# A helical minibinder against a PqqD family protein

The surface covered by the binder had two parts, a patch of helices and a neighbouring set of strands, with loops around them. The target was a PqqD family protein from Micromonosporaceae, and the binder was a 94-residue miniprotein.

Target sequence: MTTGTAFEVSDDVVWAGDDTVRLYNVNTGQFQSLNGSASQIWCLMAAGRDPGQIADELAAKLAGGDPLARAEILSDVHDFLGGMAAKEMVIPQRGQP

Starting binder: SESPLEKLRRELRENKDAKWDRVAPKFRVVIETLKQPKVSPEEAKAAIKEGVEILKKADEKIARELLVLALMALPKSNKGSKEYKKLFKEALLQ

Binder helix 1 lay against the target's helical patch, where I41, L58, L62 and I73 offered hydrophobic surface beside the polar S37 and the acidic E72 and D76. Binder helices 2 and 4 covered the strands, including target V14, W15, R22, Y24 and F31.

All structures here were computed, and every effect on binding reflects a prediction model's judgement of the interface, not a measurement. Each trial mutated the template, meaning the best design so far.

## Trial 1: L12→F, I31→A, E32→K

Binder L12 packed against target S37, A38, I41 and D76, binder I31 rested on target V14 and Y24, and binder E32 grazed target V26. With all three mutated, predicted binding was far weaker, and the starting design remained the template. The variant could not be placed reliably. Crowding at position 12 or lost packing at 31 could have been responsible, but the effects were not separable.

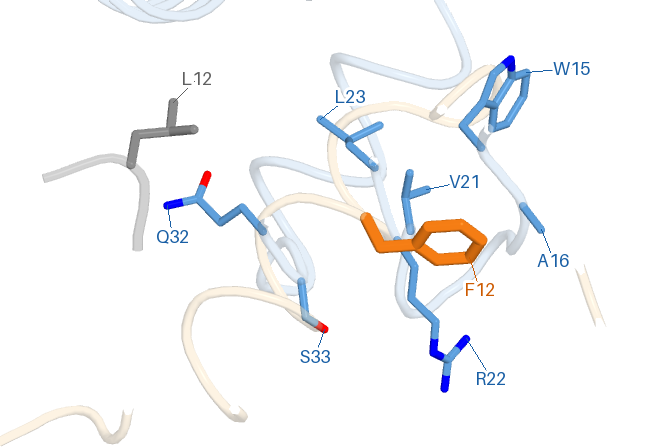
L12→F laid onto the template's pose near target R22, Q32 and S33, with the old side chain gray, the new one orange and target residues blue. Throughout, dashed lines are the polar contacts of just the one model drawn; some don't hold up in repeat predictions, and the text doesn't count them.

## Trial 2: E65→L

Binder E65, on helix 4, formed a salt bridge with target R22 and packed against both R22 and F31. The leucine variant underperformed in silico and was dropped. Its position on the target was uncertain. Leucine can pack but cannot pair with arginine, so the charge was probably what was missed.

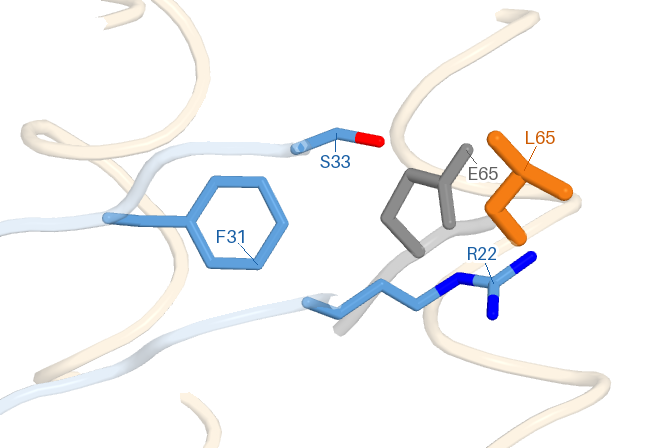
E65→L laid onto the template's pose, with target R22, F31 and S33.

## Trial 3: L5→Y, R9→Q, E11→N

On helix 1, L5 touched target A69 and I73, R9 made salt bridges to target E72 and D76, and E11 hydrogen-bonded to target N35 and S37. The triple mutant came out behind in the prediction and was not kept. No dependable pose emerged. Glutamine cannot form arginine's salt bridges, though either of the other mutations may also have contributed.

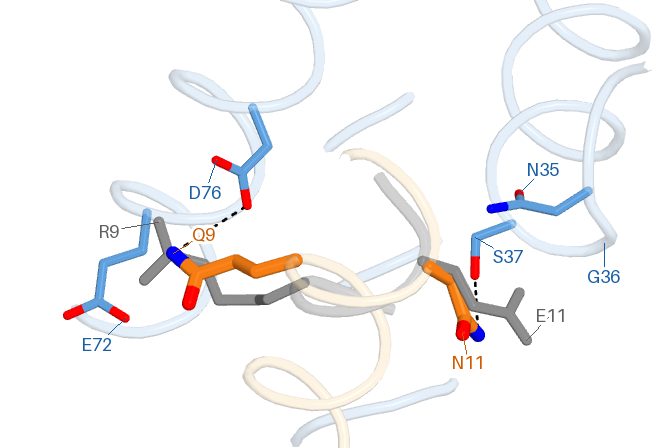
E11→N and R9→Q, with target N35, S37, E72 and D76.

## Trial 4: E11→S, A18→Y, W20→T

Binder E11 bonded to target N35 and S37, while A18 only brushed target Q32. Binder W20 spread across target Q30, F31, Q32, M84, K87 and M89. Predicted affinity fell sharply, leaving the template unchanged. The model found no convincing arrangement. Threonine could hardly cover the area that tryptophan had, but that was only one possible cause among the three.

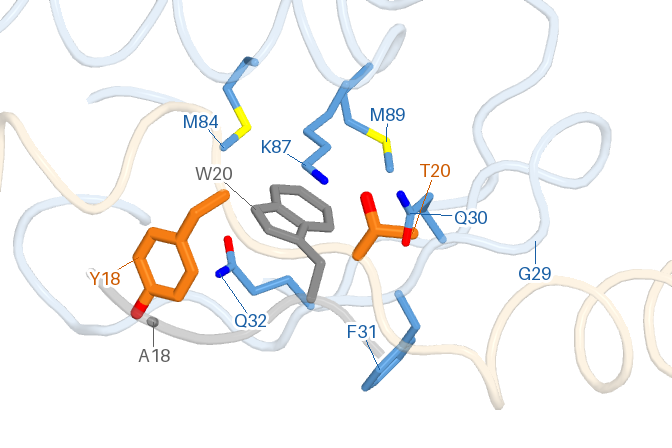
W20→T and A18→Y laid onto the template's pose, with target Q30, F31, Q32 and M84.

## Trial 5: E11→D

Binder E11 packed on target N35 and S37, bonded through its backbone to N35, and hydrogen-bonded to both the side chain and backbone of S37. Shortening it left predicted binding about the same, so glutamate stayed. Aspartate kept everything except the bond to the S37 backbone, and binder R9 added packing on target D76. A shorter acid apparently served the site about as well.

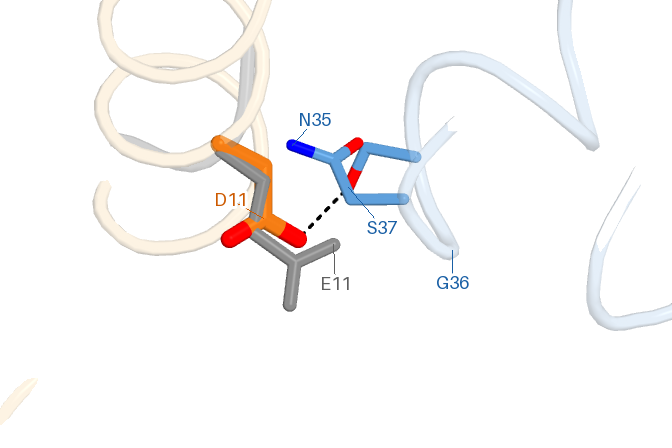
E11→D, with target N35, G36 and S37.

## Trial 6: K16→G

Binder K16 sat in the loop between helices 1 and 2, without a lasting target contact. The glycine variant came out ahead in the prediction and became the template.

G16 itself only skimmed target S33, but the pose shifted. Binder D17 gained a salt bridge to target R22, binder W20 now packed on that arginine, and binder R9 packed on target D76. Binder N15 lost its contacts with target Q32, A38 and F80. Glycine allows backbone angles that other residues resist, and this may have let the helices settle differently.

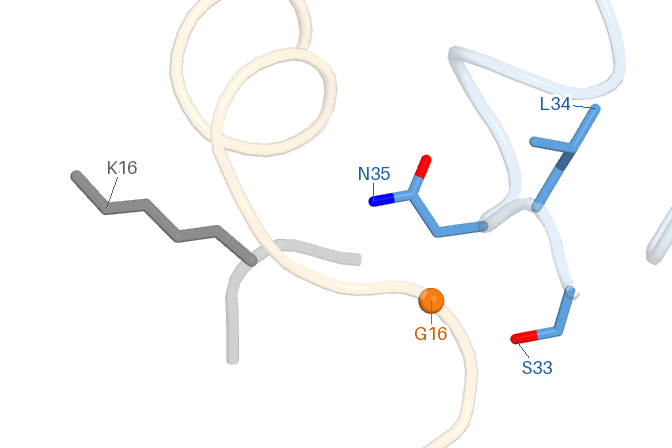
K16→G with the old binder laid onto the new pose, beside target S33, L34 and N35.

## Trial 7: L69→I

Binder L69, on helix 4, packed against target V14, W15, R22 and F31. Its isomer made essentially no difference in silico and was not adopted. Isoleucine kept R22 and F31 but exchanged V14 and W15 for Y24. Binder V68 reached target A16, while binder L5 left target A69 and binder R28 lost a bond to the target T28 backbone. This broad patch seemed to accept either aliphatic shape.

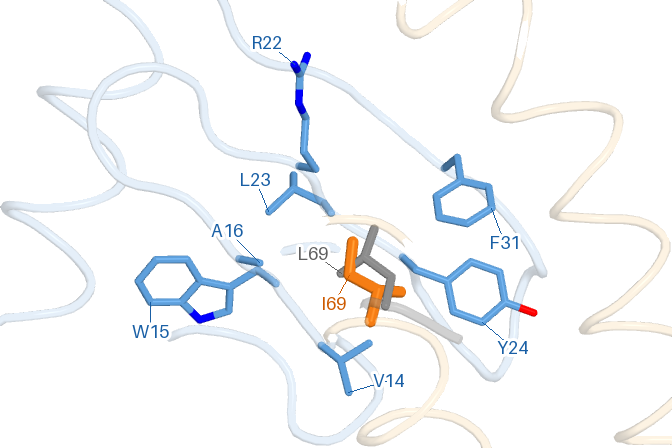
L69→I, with target V14, W15, R22, Y24 and F31.

## Trial 8: L8→V, A24→V, E65→K

Binder L8 lay against target S37, L62 and I73, binder A24 against target F31, and binder E65 paired with target R22. Together the mutations greatly weakened predicted binding and were discarded. The pose was unresolved. Lysine at 65 would set a positive charge beside R22, which fitted trial 2, although the smaller side chain at 8 and the larger one at 24 were also suspects.

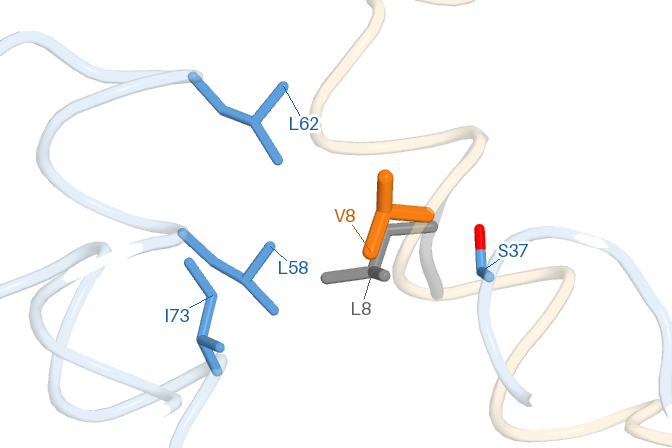
L8→V, with target S37, L58, L62 and I73.

## Trial 9: D17→T, I31→E, L69→I

Binder D17 made a salt bridge to target R22, and binder I31 packed on target Y24 and F31. Binder L69 covered target V14, W15, R22 and F31. This combination fell far behind in the prediction and was set aside, with no trustworthy pose. Since L69→I alone had been neutral, the likelier causes were the lost salt bridge or the carboxylate placed against aromatic rings.

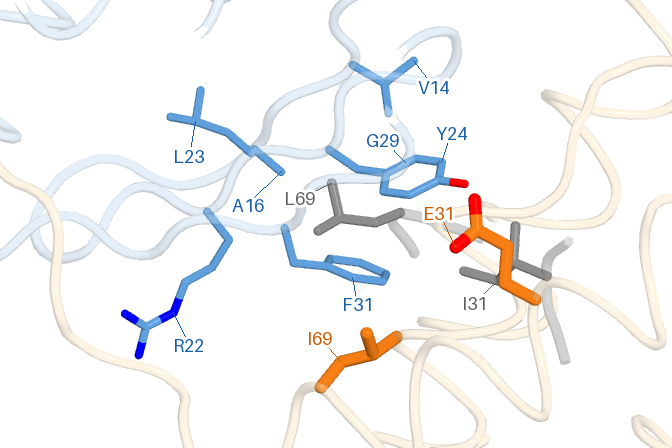
L69→I and I31→E laid onto the template's pose, with target V14, R22, Y24 and F31.

## Trial 10: I31→A

Binder I31, on helix 2, touched the rings of target Y24 and F31. Trimming it to alanine caused a steep fall in predicted affinity, so isoleucine stayed. The model no longer docked the binder with confidence. This site probably needed hydrophobic bulk, consistent with trials 1 and 9, which had also removed it.

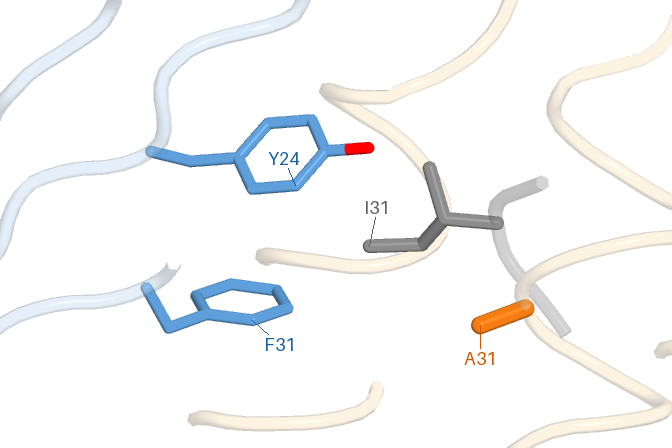
I31→A laid onto the template's pose, with target Y24 and F31.

## Trial 11: A24→L, F27→Y, K35→Y

Along helix 2, A24 packed on target F31 and F27 lightly touched it, while K35 hydrogen-bonded to target Y24 and the V26 backbone. The variant underperformed by a wide margin in silico and was dropped. It had no well-defined placement. Leucine may have crowded F31, or tyrosine may have failed to replace the lysine's bonds, but neither was tested alone.

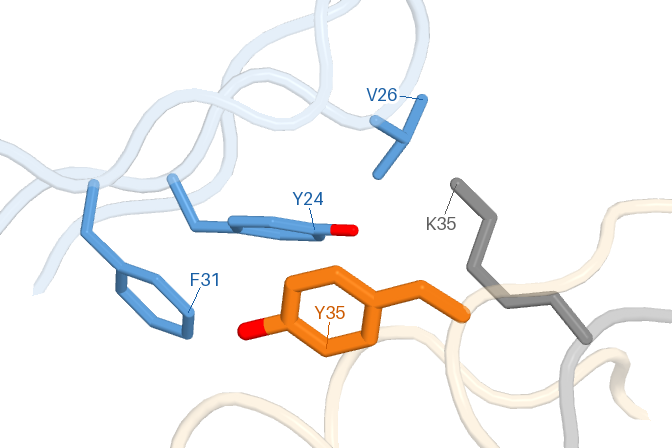
K35→Y laid onto the template's pose, with target Y24, V26 and F31.

## Trial 12: E11→F

Binder E11 still made its hydrogen bonds to target N35 and S37. With phenylalanine there, predicted binding was much weaker, and the template was retained. No reliable complex was modelled. A bulky nonpolar ring cannot accept the glutamate's hydrogen bonds and probably suited this polar spot poorly.

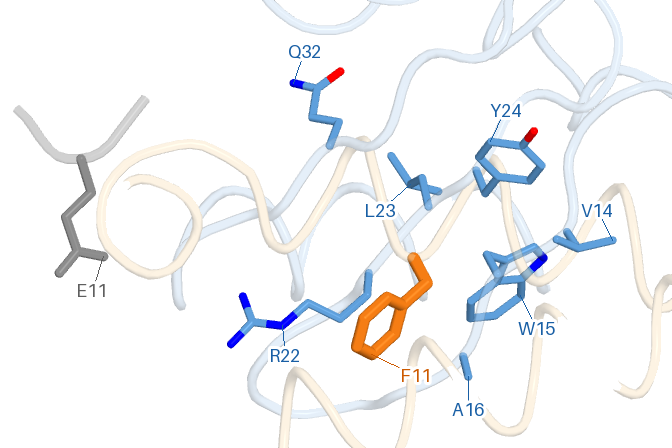
E11→F laid onto the template's pose, with target W15, R22, Y24 and Q32.

## Trial 13: L66→K

Binder L66, on helix 4, packed against target F31. Lysine put the design well behind in the prediction and was not carried forward. The binding mode became uncertain. Burying a charge at a hydrophobic contact is costly, and it may also have disturbed the binder's own packing.

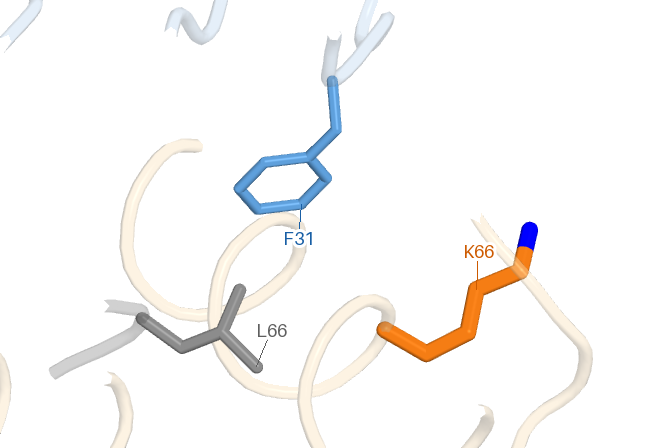
L66→K laid onto the template's pose, with target F31.

## Trial 14: W20→F

In the shifted pose, binder W20 lay against target R22, F31, Q32 and S33. Predicted affinity rose with phenylalanine, and this variant became the template.

F20 gave up Q32 and kept the other contacts. Binder F27 now packed on target F31, binder M72 reached target W15, and binder N15 made a backbone-to-backbone bond with target N35, while binder P4 left target L62. The smaller ring may have preserved the aromatic packing while letting its neighbours sit closer.

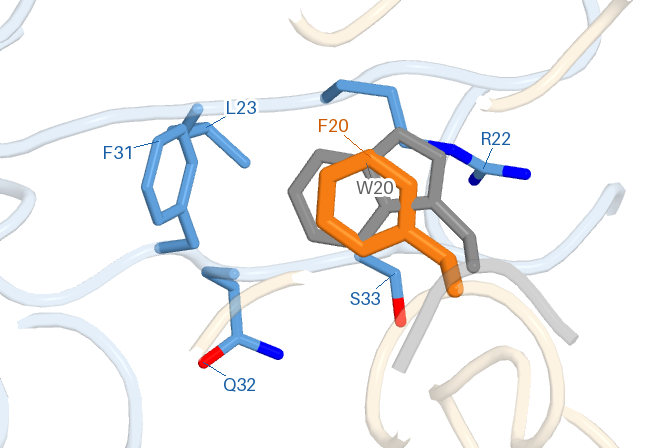
W20→F, with target R22, F31, Q32 and S33.

## Trial 15: E11→N

Binder E11 both packed against and hydrogen-bonded to target N35 and S37. Asparagine gave weaker predicted binding and was not kept.

N11 still bonded to both residues but lost the packing and the bond to the S37 backbone. Binder L8, R9 and F27 lost packing on target L58, E72 and F31 respectively, although binder P4 regained target L62. The similarly sized aspartate had been tolerated on an earlier template, which suggested that the carboxylate mattered more than the length.

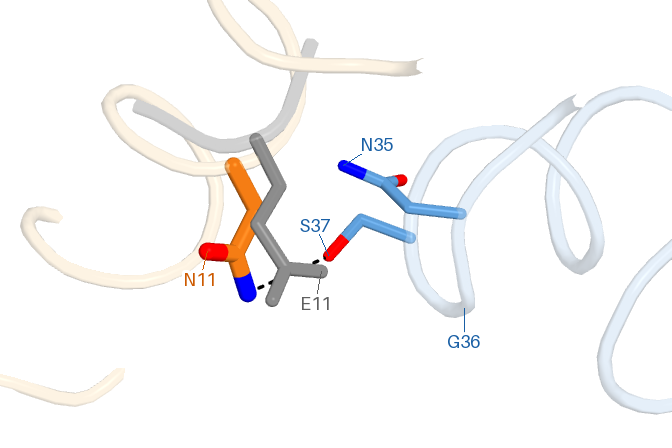
E11→N, with target N35, G36 and S37.

## Trial 16: L66→Y

Binder L66 again had target F31 as its partner. The tyrosine variant strongly underperformed in silico, so leucine remained. The model could not settle on a pose. Taken with trial 13, this suggested a snug nonpolar site that accommodated neither a charge nor a large ring with a hydroxyl.

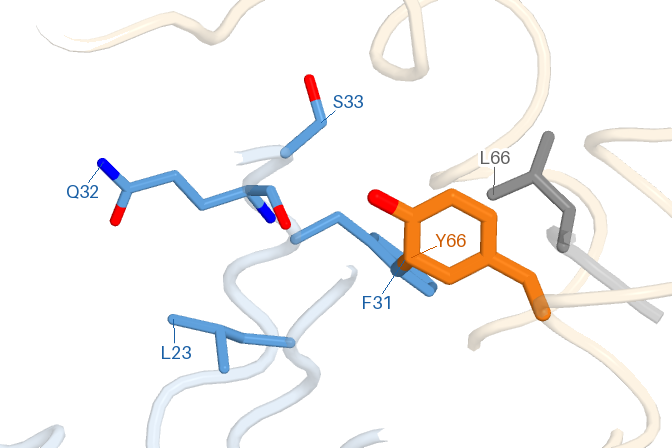
L66→Y, with target L23, F31, Q32 and S33.

## Trial 17: L8→F, E83→K, L87→E

Binder L8 packed on target S37, L58, L62 and I73, whereas E83 and L87, on helix 5, had no persistent target contact. Predicted binding was stronger, and all three mutations entered the template.

F8 kept S37, L58 and L62, exchanged I73 for Q40 and I41, and made a backbone hydrogen bond to S37. Binder K76 gained packing on target D12, and binder N15 lost its bond to target N35. Better filling of the helical patch was a plausible explanation. K83 and E87 stayed clear of the target, but an indirect contribution from them could not be excluded.

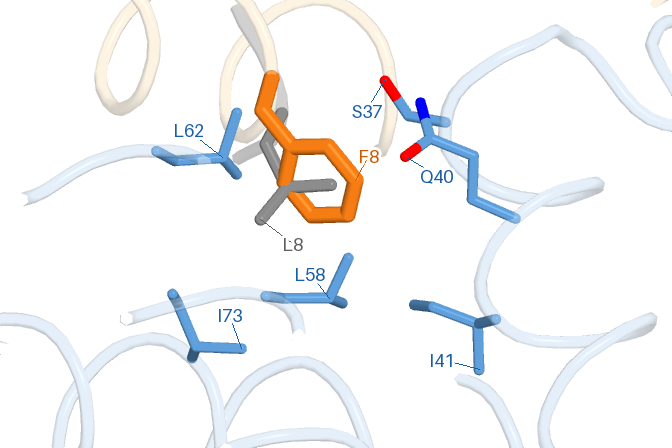
L8→F, with target S37, Q40, I41, L58, L62 and I73.

## Trial 18: E11→P

Binder E11 now packed on and hydrogen-bonded to target S37, with its backbone bonded to target N35. Proline lowered predicted affinity and was discarded. Only the N35 bond survived at this position. Binder E14 lost its own bond to N35, and binder L69 lost target L23 and Y24. Proline has no carboxylate to offer S37 and may also have distorted helix 1.

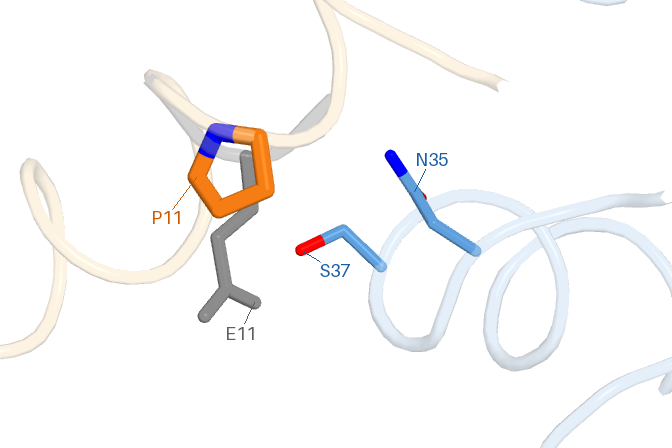
E11→P, with target N35 and S37.

## Trial 19: L5→Y, L12→K, F27→Y

Binder L5 touched target A69 and I73, binder L12 packed on target S37, A38, I41 and D76, and binder F27 rested on target F31. The variant came out behind in the prediction, and the template stood.

Y5 added target L62 and A63 and a hydrogen bond to E72, and Y27 kept F31. K12, however, lost all the leucine's packing and made only a backbone bond to target N35. Nearby contacts rearranged, with binder F8 gaining target I73 but losing Q40 and its bond to S37. Lost packing at 12 may have outweighed the gains at 5, though no mutation was isolated.

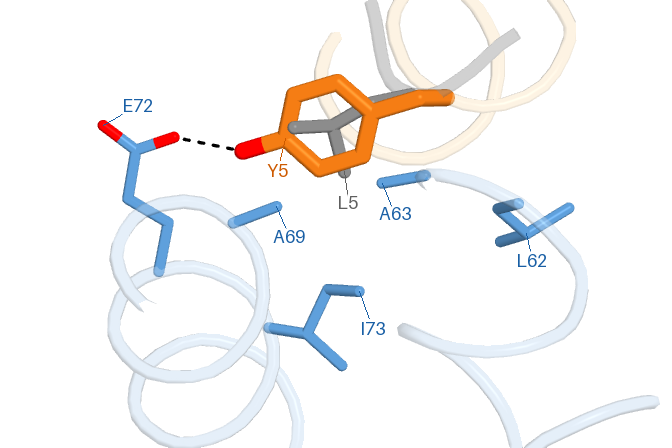
L5→Y, with target L62, A63, A69, E72 and I73.

## The best design

The template from trial 17 was the best overall, carrying L8→F, K16→G, W20→F, E83→K and L87→E. It far outperformed the starting design in silico, and its interface was predicted with confidence.

Final binder: SESPLEKFRRELRENGDAKFDRVAPKFRVVIETLKQPKVSPEEAKAAIKEGVEILKKADEKIARELLVLALMALPKSNKGSKKYKKEFKEALLQ

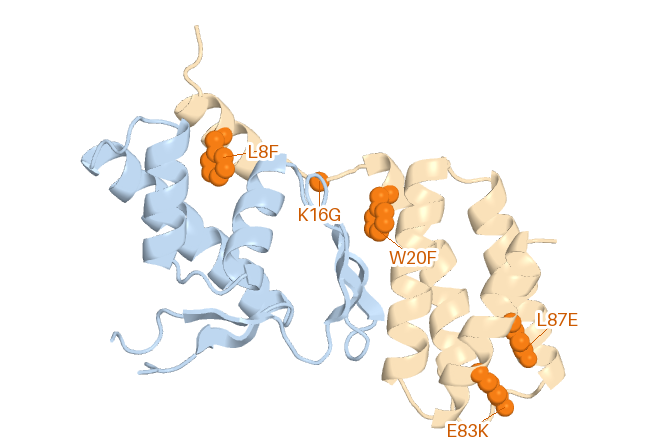
The final complex, with the target pale blue, the binder pale orange and side chains that differ from the start as orange spheres.

## What this target wants from a binder

On the helical patch, the predictions favored hydrophobic side chains at binder positions 5, 8 and 12, including phenylalanine at 8 against target I41, L58 and L62. Arginine at 9 paired with target E72 and D76. These four positions were changed only in combinations, so their individual preferences remained tentative. The evidence was firmer for an acid at 11, beside target N35 and S37, where aspartate was tolerated but asparagine, proline and phenylalanine weakened predicted binding.

On the strands, the predictions favored nonpolar cover for target Y24 and F31: phenylalanine over tryptophan at binder 20, isoleucine at 31, leucine at 66, and leucine or isoleucine at 69. Target R22 was best met by glutamate at binder 65, joined by D17 once glycine occupied loop position 16.

The predictions argued against removing the acid at 11 or 65, shrinking 31, and putting lysine or tyrosine at 66. Enlarging binder A24 or charging position 12 also looked unfavorable, though only alongside other mutations.